The target is a polysaccharide pyruvyl transferase domain-containing protein from Candidatus Roizmanbacteria.

Target sequence, possibly a single domain: MKIFVFGNAILQEDSQPVNMMPALKKKYPTIEFVHSDPTDEWWNGQESPLIIDTVMGLRSVKVFSSLDSFEDPNVRITPHDYDLFMDLSFLLKLKKIHSFMLIGLPQQGDYSKIFEEICTSIDSIVVQSSV

Starting nanobody, numbered sequentially along the chain: QVQLVESGGGLVQAGGSLRLSCAASGFTIRSAMVHWYRQAPGKEREWVAAINVSRDKTHYADSVKGRFTISRDNAKNTVYLQMNSLKPEDTAVYYCNVDLFSSSLKLLDYWGQGTQVTVSS

The two are predicted to dock like this:
């Protein structure tokens, strides 16, 4: 199972997903966490990619599973995330993927609480997939 | 108001070349995912090529790969489709199609009216 992690460790507003990768790898040794960039062919043939990325305007971790779920007046994205969302629209339109799930992280907040919320989201998604 | 105007179509001999243009107004082409589609008589509309917002990343249908090149000129707010080594099977109406997100992150989809390409044998 692969999870694509977007962000830049150097840019503070975009670093949280990448900074959590070591702890996520330790907790989920059977999951491949791949640091990814929308300028690459990041999805690598996955038909239902699972993604972690920062979403500005969130107060807590939220899961997005459709392009319509981004239509939120409080949600803001960086230019980098715009490219990711455009990639998702392209992949869905050309049926290169069936679906996606994006675990959106708040830009700031308590590390331990955000980490637990990510893990709860991963666990929920994995259980649904195994049924 | 968003408008897409295709041009550059015409009649060409097999083995020839054409360059199609899609001129955009009412939005910045740099912010859009731009596709070319084509529709031959009696057939369903077929995806041909796309250029992504990121670093001009390009994609092609297998039937045109190596012969067609999509490109973007942001200064002219225009996307091009360079078509080389044309075959009679490339005869179709070619449509420009764009996707972009609004400021409220709504995905918007626009189509041009098309330009005819005819490749004679």
């Amino acid at each position: 199972m692969k999870i694509f992690v977007f962000g830049n460790a150097i840019l503070q507003e975009d670093s949280q997903p990448v900074n959590m990768m070591p702890a996520l790898k330790k907790k989920y040794p059977t999951i491949e966490f791949v640091h990814s960039d929308p300028t690459d062919e990041w999805w690598n043939g996955q038909e239902s990619p699972l993604i972690i990325d920062t979403v500005m305007g969130l107060r807590s971790v939220k899961v997005f599973s459709s392009l319509d779920s981004f239509e939120d007046p409080n949600v803001r994205i960086t230019p980098h995330d715009y490219d990711l969302f455009m990639d998702l629209s392209f992949l869905l339109k050309l049926k290169k993927i069936h679906s996606f799930m994006l675990i959106g992280l708040p830009q700031q907040g308590d590390y331990s609480k955000i980490f637990e919320e990510i893990c709860t989201s991963i666990d929920s998604i994995v259980v649904q997939s195994s049924v | 108001q968003v408008q897409l105007v295709e041009s550059g179509g015409g009649l060409v001999q097999a083995g020839g070349s054409l360059r199609l243009s899609c001129a955009a107004s009412g939005f910045t082409i740099r912010s859009a995912m731009v596709h070319w589609y084509r529709q031959a008589p009696g057939k369903e509309r077929e995806w041909v090529a796309a250029i992504n917002v990121s670093r001009d990343k390009t994609h092609y249908a297998d039937s045109v790969k190596g012969r067609f090149t999509i490109s973007r000129d942001n200064a002219k707010n225009t996307v091009y489709l360079q078509m080389n080594s044309l075959k009679p099977e490339d005869t179709a109406v070619y449509y420009c199609n764009v996707d972009l997100f609004s400021s409220s992150l709504k995905l918007l989809d626009y189509w041009g009216q098309g330009t005819q390409v005819t490749v004679s044998s």

All structures and binding effects here are computed, not measured.

## Variant 1

Q: Are the binder edits L to R at position 100, F to Y at 101, L to W at 105 and L to Y at 107 expected to increase affinity?

A: No, a large decrease is expected, so the starting nanobody remains the working design. In its CDR3 loop, F101 lies against target Y82, F85 and M86, L105 against target F70 and I77, and L107 against target S89. Larger side chains may crowd this surface, but the variant has no reliable pose to inspect.

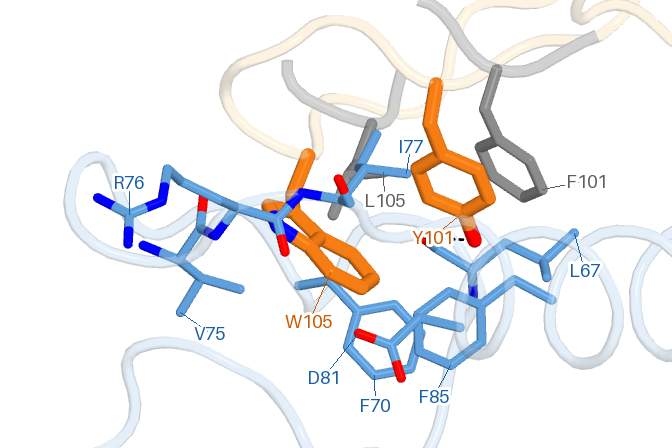
L to W at 105 and F to Y at 101 near target F70, I77 and F85, with old side chains gray, new ones orange and target residues blue. Here and below, any dashes link polar atoms that lie close in one sampled model; a bond that most other predictions lack is treated as absent in the text.

## Variant 2

Q: Suppose we swap in V to F at position 34, N to R at 52, L to G at 105 and K to R at 106. Is that an upgrade?

A: No, a predicted downgrade. In CDR2, R52 turns a hydrogen bond with target D87 into a salt bridge. However, G105 only grazes target I77, R106 leaves target E71, and binder H35 and Y37 stop packing against target K93. These losses may outweigh the gains.

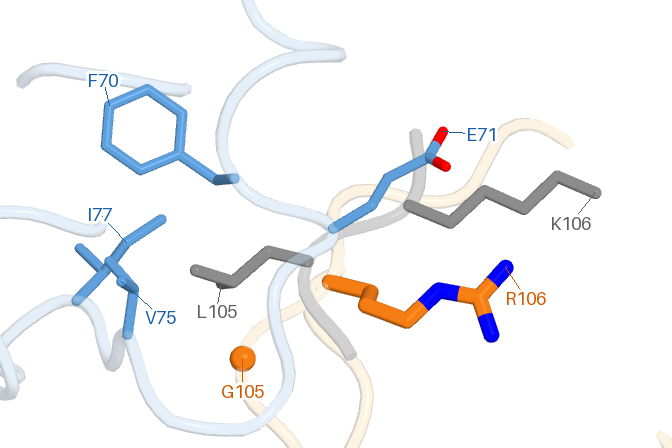
L to G at 105 and K to R at 106 beside target F70, E71 and I77.

## Variant 3

Q: Would N to P at position 52, S to A at 54 and S to R at 104 hurt the binder's grip?

A: Yes, predicted binding weakens sharply, with no dependable pose. Proline cannot donate the hydrogen bond that N52 gives target D87, and alanine removes a hydroxyl beside target D83. Both may suit this acidic patch poorly.

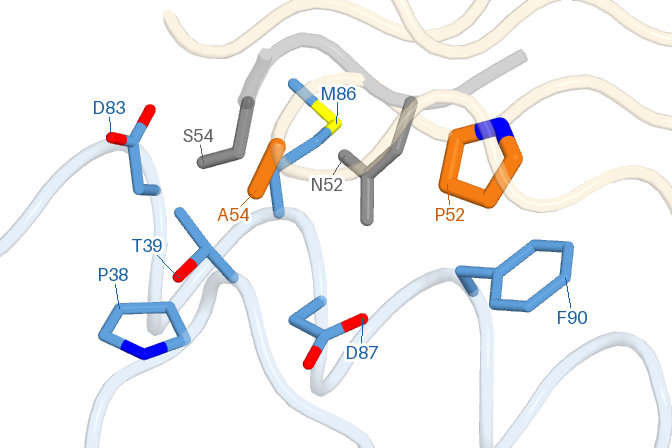
S to A at 54 and N to P at 52 near target D83 and D87.

## Variant 4

Q: What happens to binding with H to D at position 35, N to G at 52, K to Q at 106 and D to P at 109?

A: It likely drops steeply, and the model cannot place the binder with confidence. H35 normally packs against target F90 and K93, while D109 pairs with K93's positive charge. Losing that salt bridge and putting a charge beside F90's ring are both plausible costs.

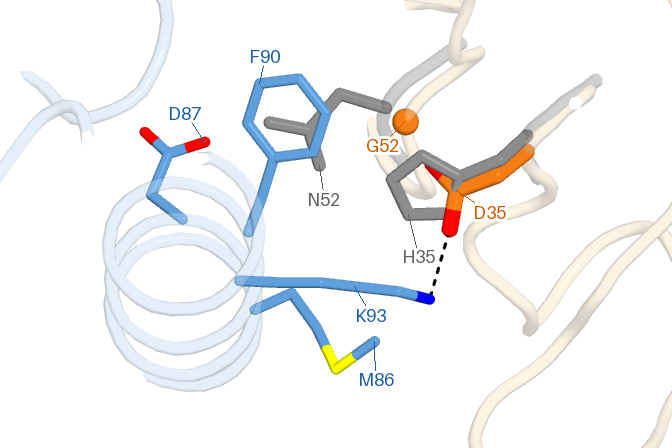
H to D at 35 and N to G at 52 near target D87, F90 and K93.

## Variant 5

Q: With A to Y at position 50, N to Y at 52, R to I at 55 and L to F at 107, does the variant bind worse?

A: Yes, worse in the prediction. Y52 gives up target D87 to hydrogen-bond with target D83, and F107 reaches target L67, but binder H35 loses target F90. I55 still touches target T39, though without a positive charge to complement the nearby acids.

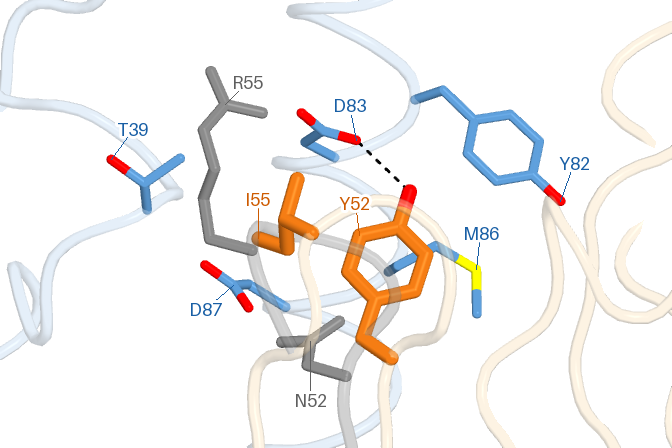
N to Y at 52 and R to I at 55 near target T39, D83 and D87.

## Variant 6

Q: What do N to M at position 97, L to F at 100 and K to S at 106 do to the interaction?

A: They are predicted to loosen it greatly, leaving the pose uncertain. Methionine is a poor substitute for N97's hydrogen bond to target K93, and serine may be too short to replace K106 against target E71.

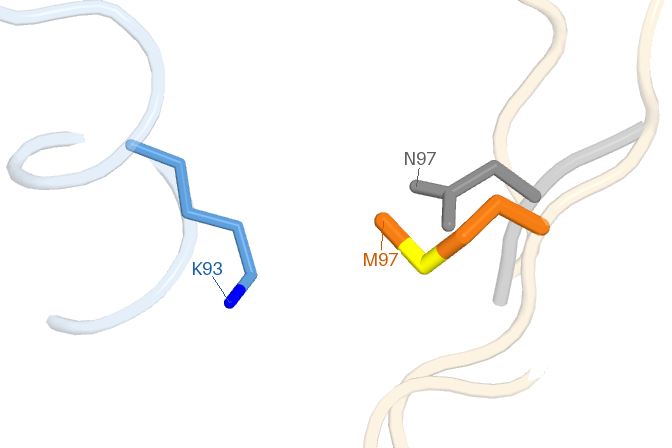
N to M at 97 beside target K93.

## Variant 7

Q: Are R to H at position 55, D to Y at 99, F to I at 101 and L to P at 105 expected to raise affinity?

A: No, a large fall is expected, and no trustworthy pose emerges. Tyrosine cannot keep D99's salt bridge to target K93. Isoleucine also lacks the broad ring that F101 sets against target Y82, F85 and M86.

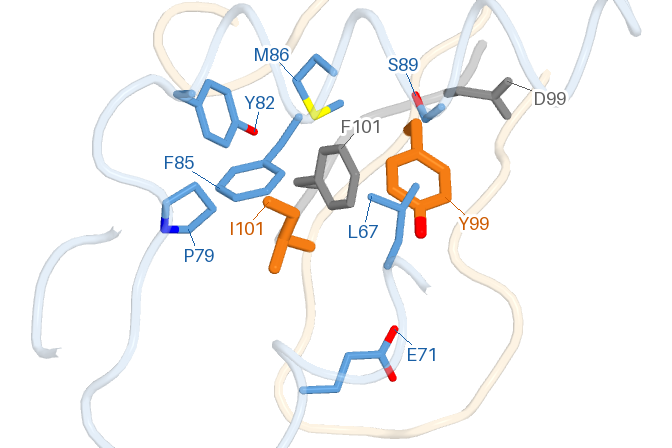
F to I at 101 and D to Y at 99 near target Y82, F85, M86 and S89.

## Variant 8

Q: Suppose we try S to Y at position 54, F to I at 101, L to W at 105 and L to S at 107. Is binding upgraded?

A: No, the prediction is a major downgrade without a settled pose. The ring at 101 is missing again, and tryptophan may fit poorly where L105 meets target F70 and I77.

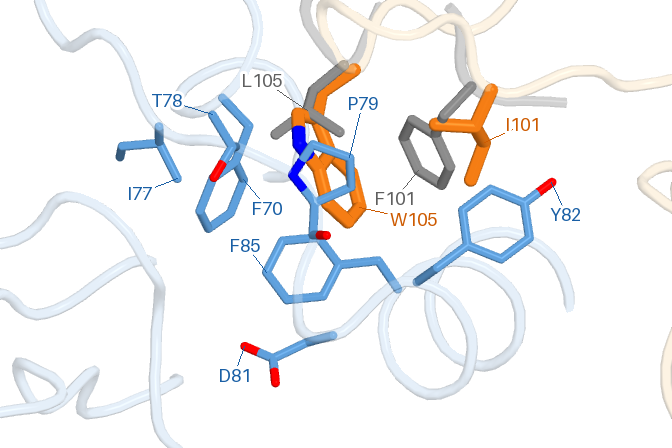
L to W at 105 and F to I at 101 near target F70, I77, Y82 and F85.

## Variant 9

Q: Would H to Q at position 35, R to K at 55, S to T at 104 and L to M at 107 hurt the grip?

A: Yes, modelled binding is far weaker. These edits are fairly conservative, although glutamine removes H35's ring from target F90 and K93. With no credible pose, the contacts do not explain so large a drop.

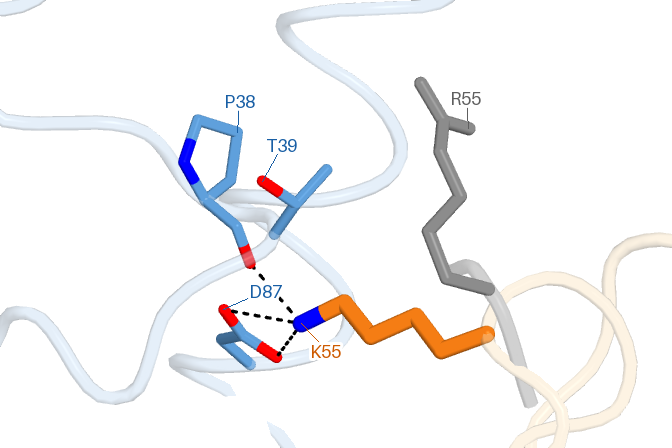
R to K at 55 near target P38, T39 and D87.

## Variant 10

Q: What happens to binding with S to R at position 31, V to T at 53 and F to Y at 101?

A: It likely stays put, and the working design is unchanged. Y101 keeps the ring's contacts and adds a hydrogen bond to the backbone of target L67. R31 adds packing against target Y82. T53 trades packing for a hydrogen bond to target D83, while binder M33 loses target M86. Gains and losses may cancel.

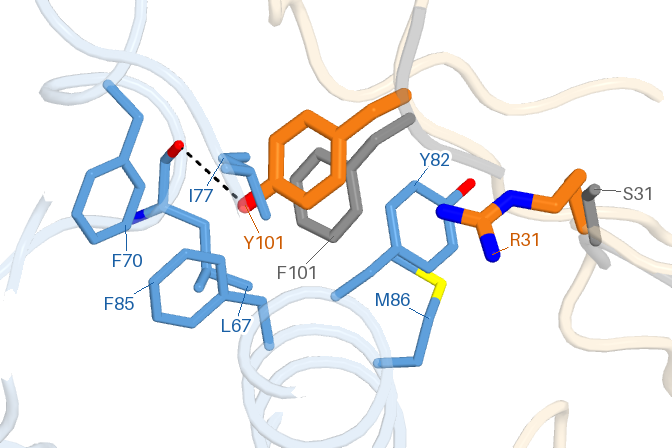
F to Y at 101 and S to R at 31 near target L67, Y82, F85 and M86.

## Variant 11

Q: Does V to I at position 53, with D to V at 99 and D to N at 109, make binding worse?

A: Yes, far worse by prediction, with no convincing pose. Both aspartates form salt bridges with target K93, and their neutral replacements may leave its charge unmatched.

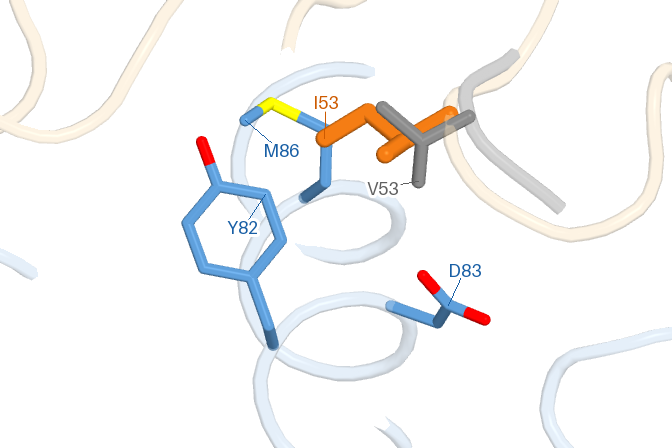
V to I at 53, laid onto the working design's pose, near target Y82, D83 and M86.

## Variant 12

Q: What do M to A at position 33, K to H at 57 and D to Q at 109 do to the interaction?

A: They loosen it severely in the model, and the pose is unresolved. K57 normally bonds to the backbone of target P38 and D40 and pairs with target D87. Histidine, shorter and mostly neutral, probably cannot do the same. Alanine also offers target M86 and F90 less surface, and glutamine cannot form a salt bridge with target K93.

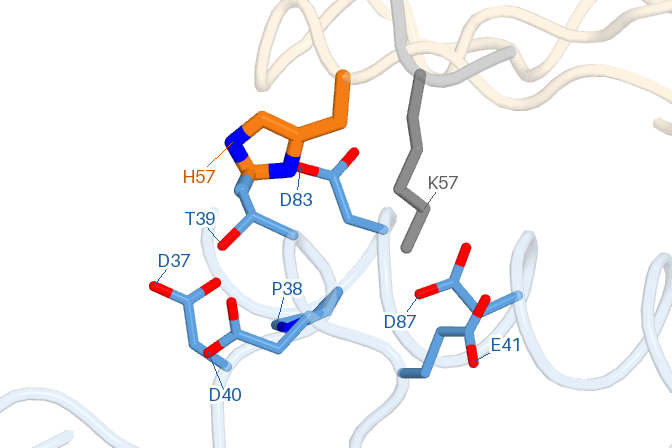
K to H at 57 near target P38, D40 and D87.

## Variant 13

Q: Are L to G at position 100, K to R at 106 and L to P at 107 expected to increase affinity?

A: No, a steep decrease is expected, with no firm pose. L100 hardly touches the target, and L107 meets only target S89. Flexible glycine and rigid proline may instead disturb the shape of CDR3.

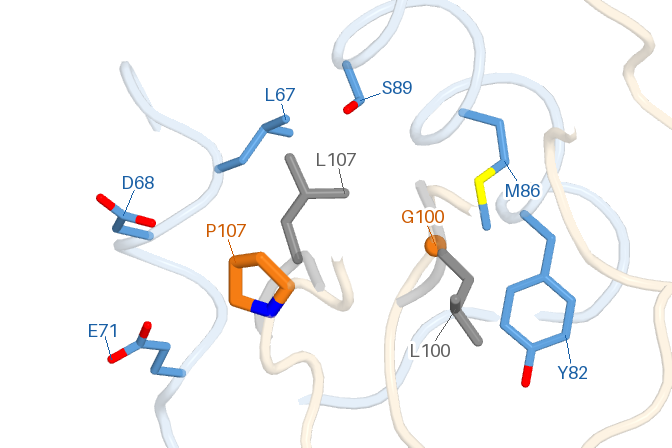
L to P at 107 and L to G at 100 near target L67, Y82, M86 and S89.

## Variant 14

Q: Suppose we make S to G at position 31, K to N at 57, D to E at 99 and F to L at 101. Is that an upgrade?

A: No, a large predicted downgrade, and the pose is in doubt. The binder loses the charge facing target D87 and the ring facing target Y82 and F85. Glutamate stays negative, but its extra length may misalign it with target K93.

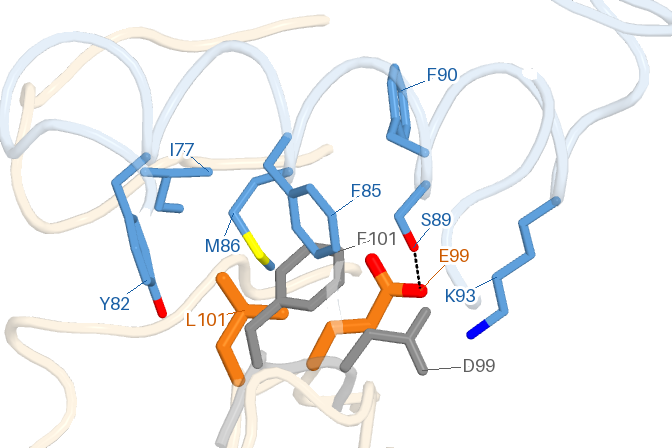
F to L at 101 and D to E at 99 near target Y82, F85 and K93.

## Variant 15

Q: Would N to R at position 52, S to P at 54 and L to V at 100 hurt the grip?

A: Yes, weaker binding is predicted. R52 forms a salt bridge with target D87 and packs against target F90, while P54 touches target T39 and D83. These contacts look favorable and do not account for the loss.

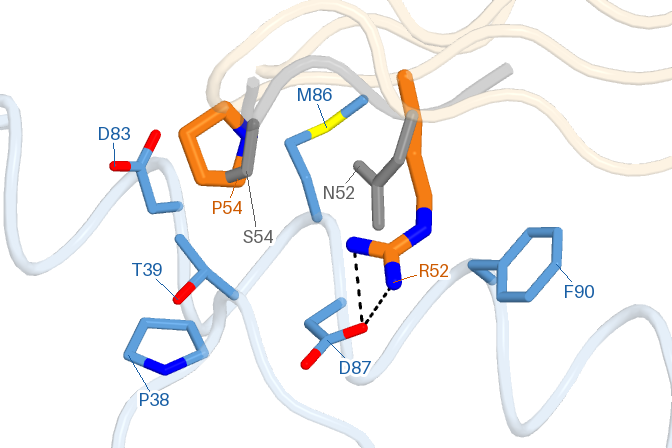
S to P at 54 and N to R at 52 near target T39, D83, D87 and F90.

## Variant 16

Q: What happens to binding with N to S at position 52, S to R at 54 and L to G at 105?

A: It likely falls a long way, with no reliable pose. Arginine should complement target D83, but serine may not reach target D87 as N52 does. Glycine also removes the side chain resting on target F70 and I77.

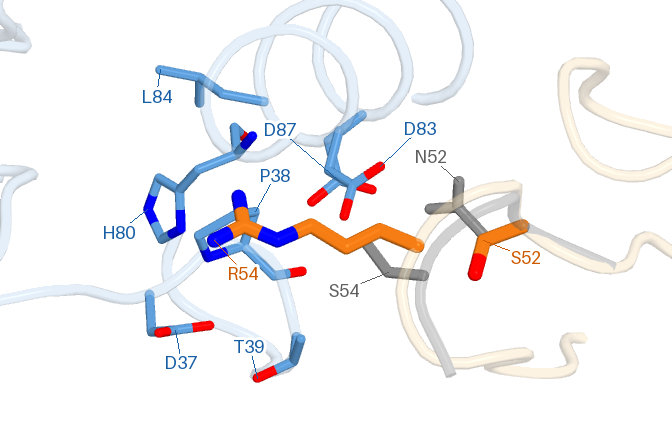
S to R at 54 and N to S at 52, laid onto the working design's pose, near target D83 and D87.

## Variant 17

Q: With N to R at position 52, S to R at 54 and L to A at 105, does the variant bind worse?

A: No, it is predicted to bind better, and all three edits enter the working design. R52 replaces its predecessor's hydrogen bond with salt bridges to target D83 and D87. R54 and the existing R55 also pair with D83, and A105 still packs against target F70 and I77. Concentrating positive charge on the acidic patch plausibly helps. Each new arginine has also appeared in weaker variants, so the combination seems to matter.

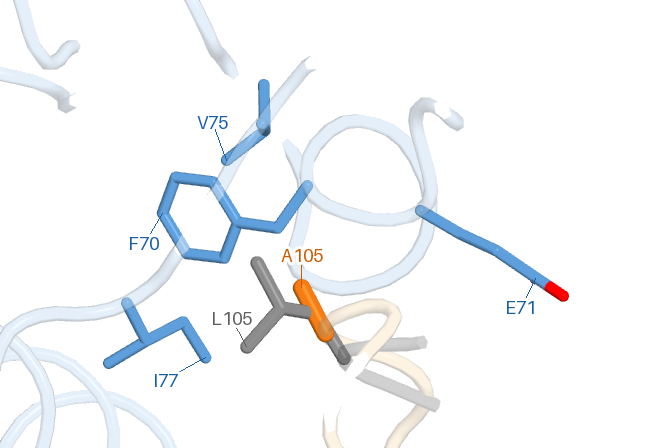
L to A at 105 beside target F70, E71 and I77.

## Variant 18

Q: What do S to M at position 31, M to T at 33, L to R at 100 and A to G at 105 do to the interaction?

A: They are predicted to tighten it, and all four are kept. G105 trades packing for a backbone-to-backbone hydrogen bond with target E71. In CDR1, M31 keeps the contacts with target Y82, while T33 holds target F90 but loses M86. R100 barely reaches the target. Binder R52 shifts a salt bridge from target D83 to E41, and R55 also loses its bridge to D83. G105 and R100 both occur in weaker variants, so no single edit earns the credit.

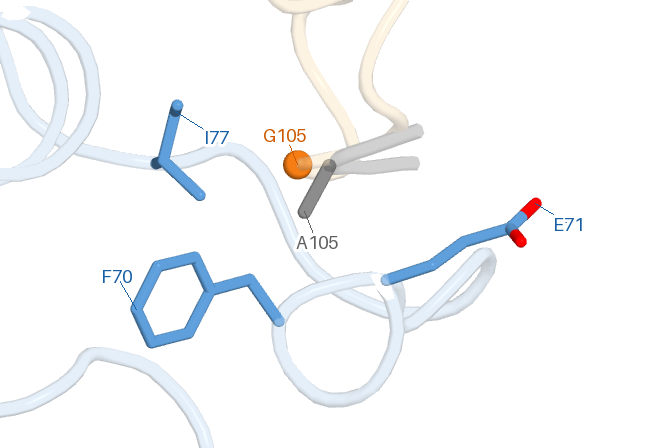
A to G at 105 beside target F70, E71 and I77.

## What the target wants

Variant 18 is the best overall, predicted to bind far better than the start, with moderate confidence in its interface.

Final sequence: QVQLVESGGGLVQAGGSLRLSCAASGFTIRMATVHWYRQAPGKEREWVAAIRVRRDKTHYADSVKGRFTISRDNAKNTVYLQMNSLKPEDTAVYYCNVDRFSSSGKLLDYWGQGTQVTVSS

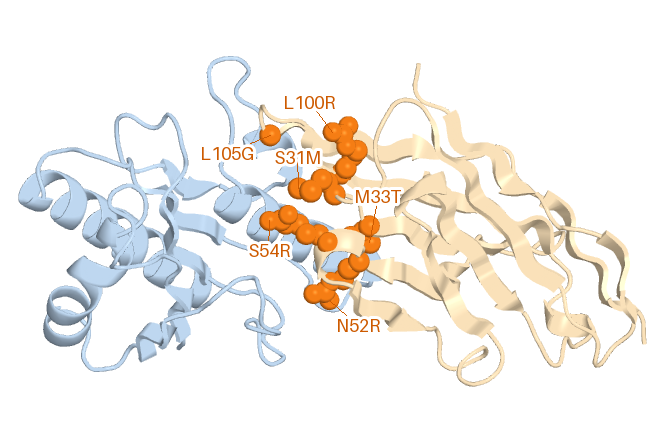
The final complex, with the target pale blue, the binder pale orange and side chains that differ from the start as orange spheres.

The predictions favor long, positive side chains in CDR2: binder R52, R54, R55 and K57 together meet target E41, D83 and D87. Target K93 calls for acidic and polar partners, supplied by binder D99, D109 and N97, with H35 and Y37 packing alongside.

They also favor an aromatic ring at binder position 101, against target Y82, F85 and M86, and packing around target F90 from binder T33, H35 and H59. A small residue at 105 suits the arginine-rich design, where the backbone of binder residues 103 to 105 hydrogen-bonds to target I77, D72 and E71.

The predictions argue against removing the partners of target K93, replacing binder K57, losing the ring at 101, placing tryptophan at 105 or adding proline to the binding loops. Every variant combines several edits, so these preferences are inferences rather than isolated effects.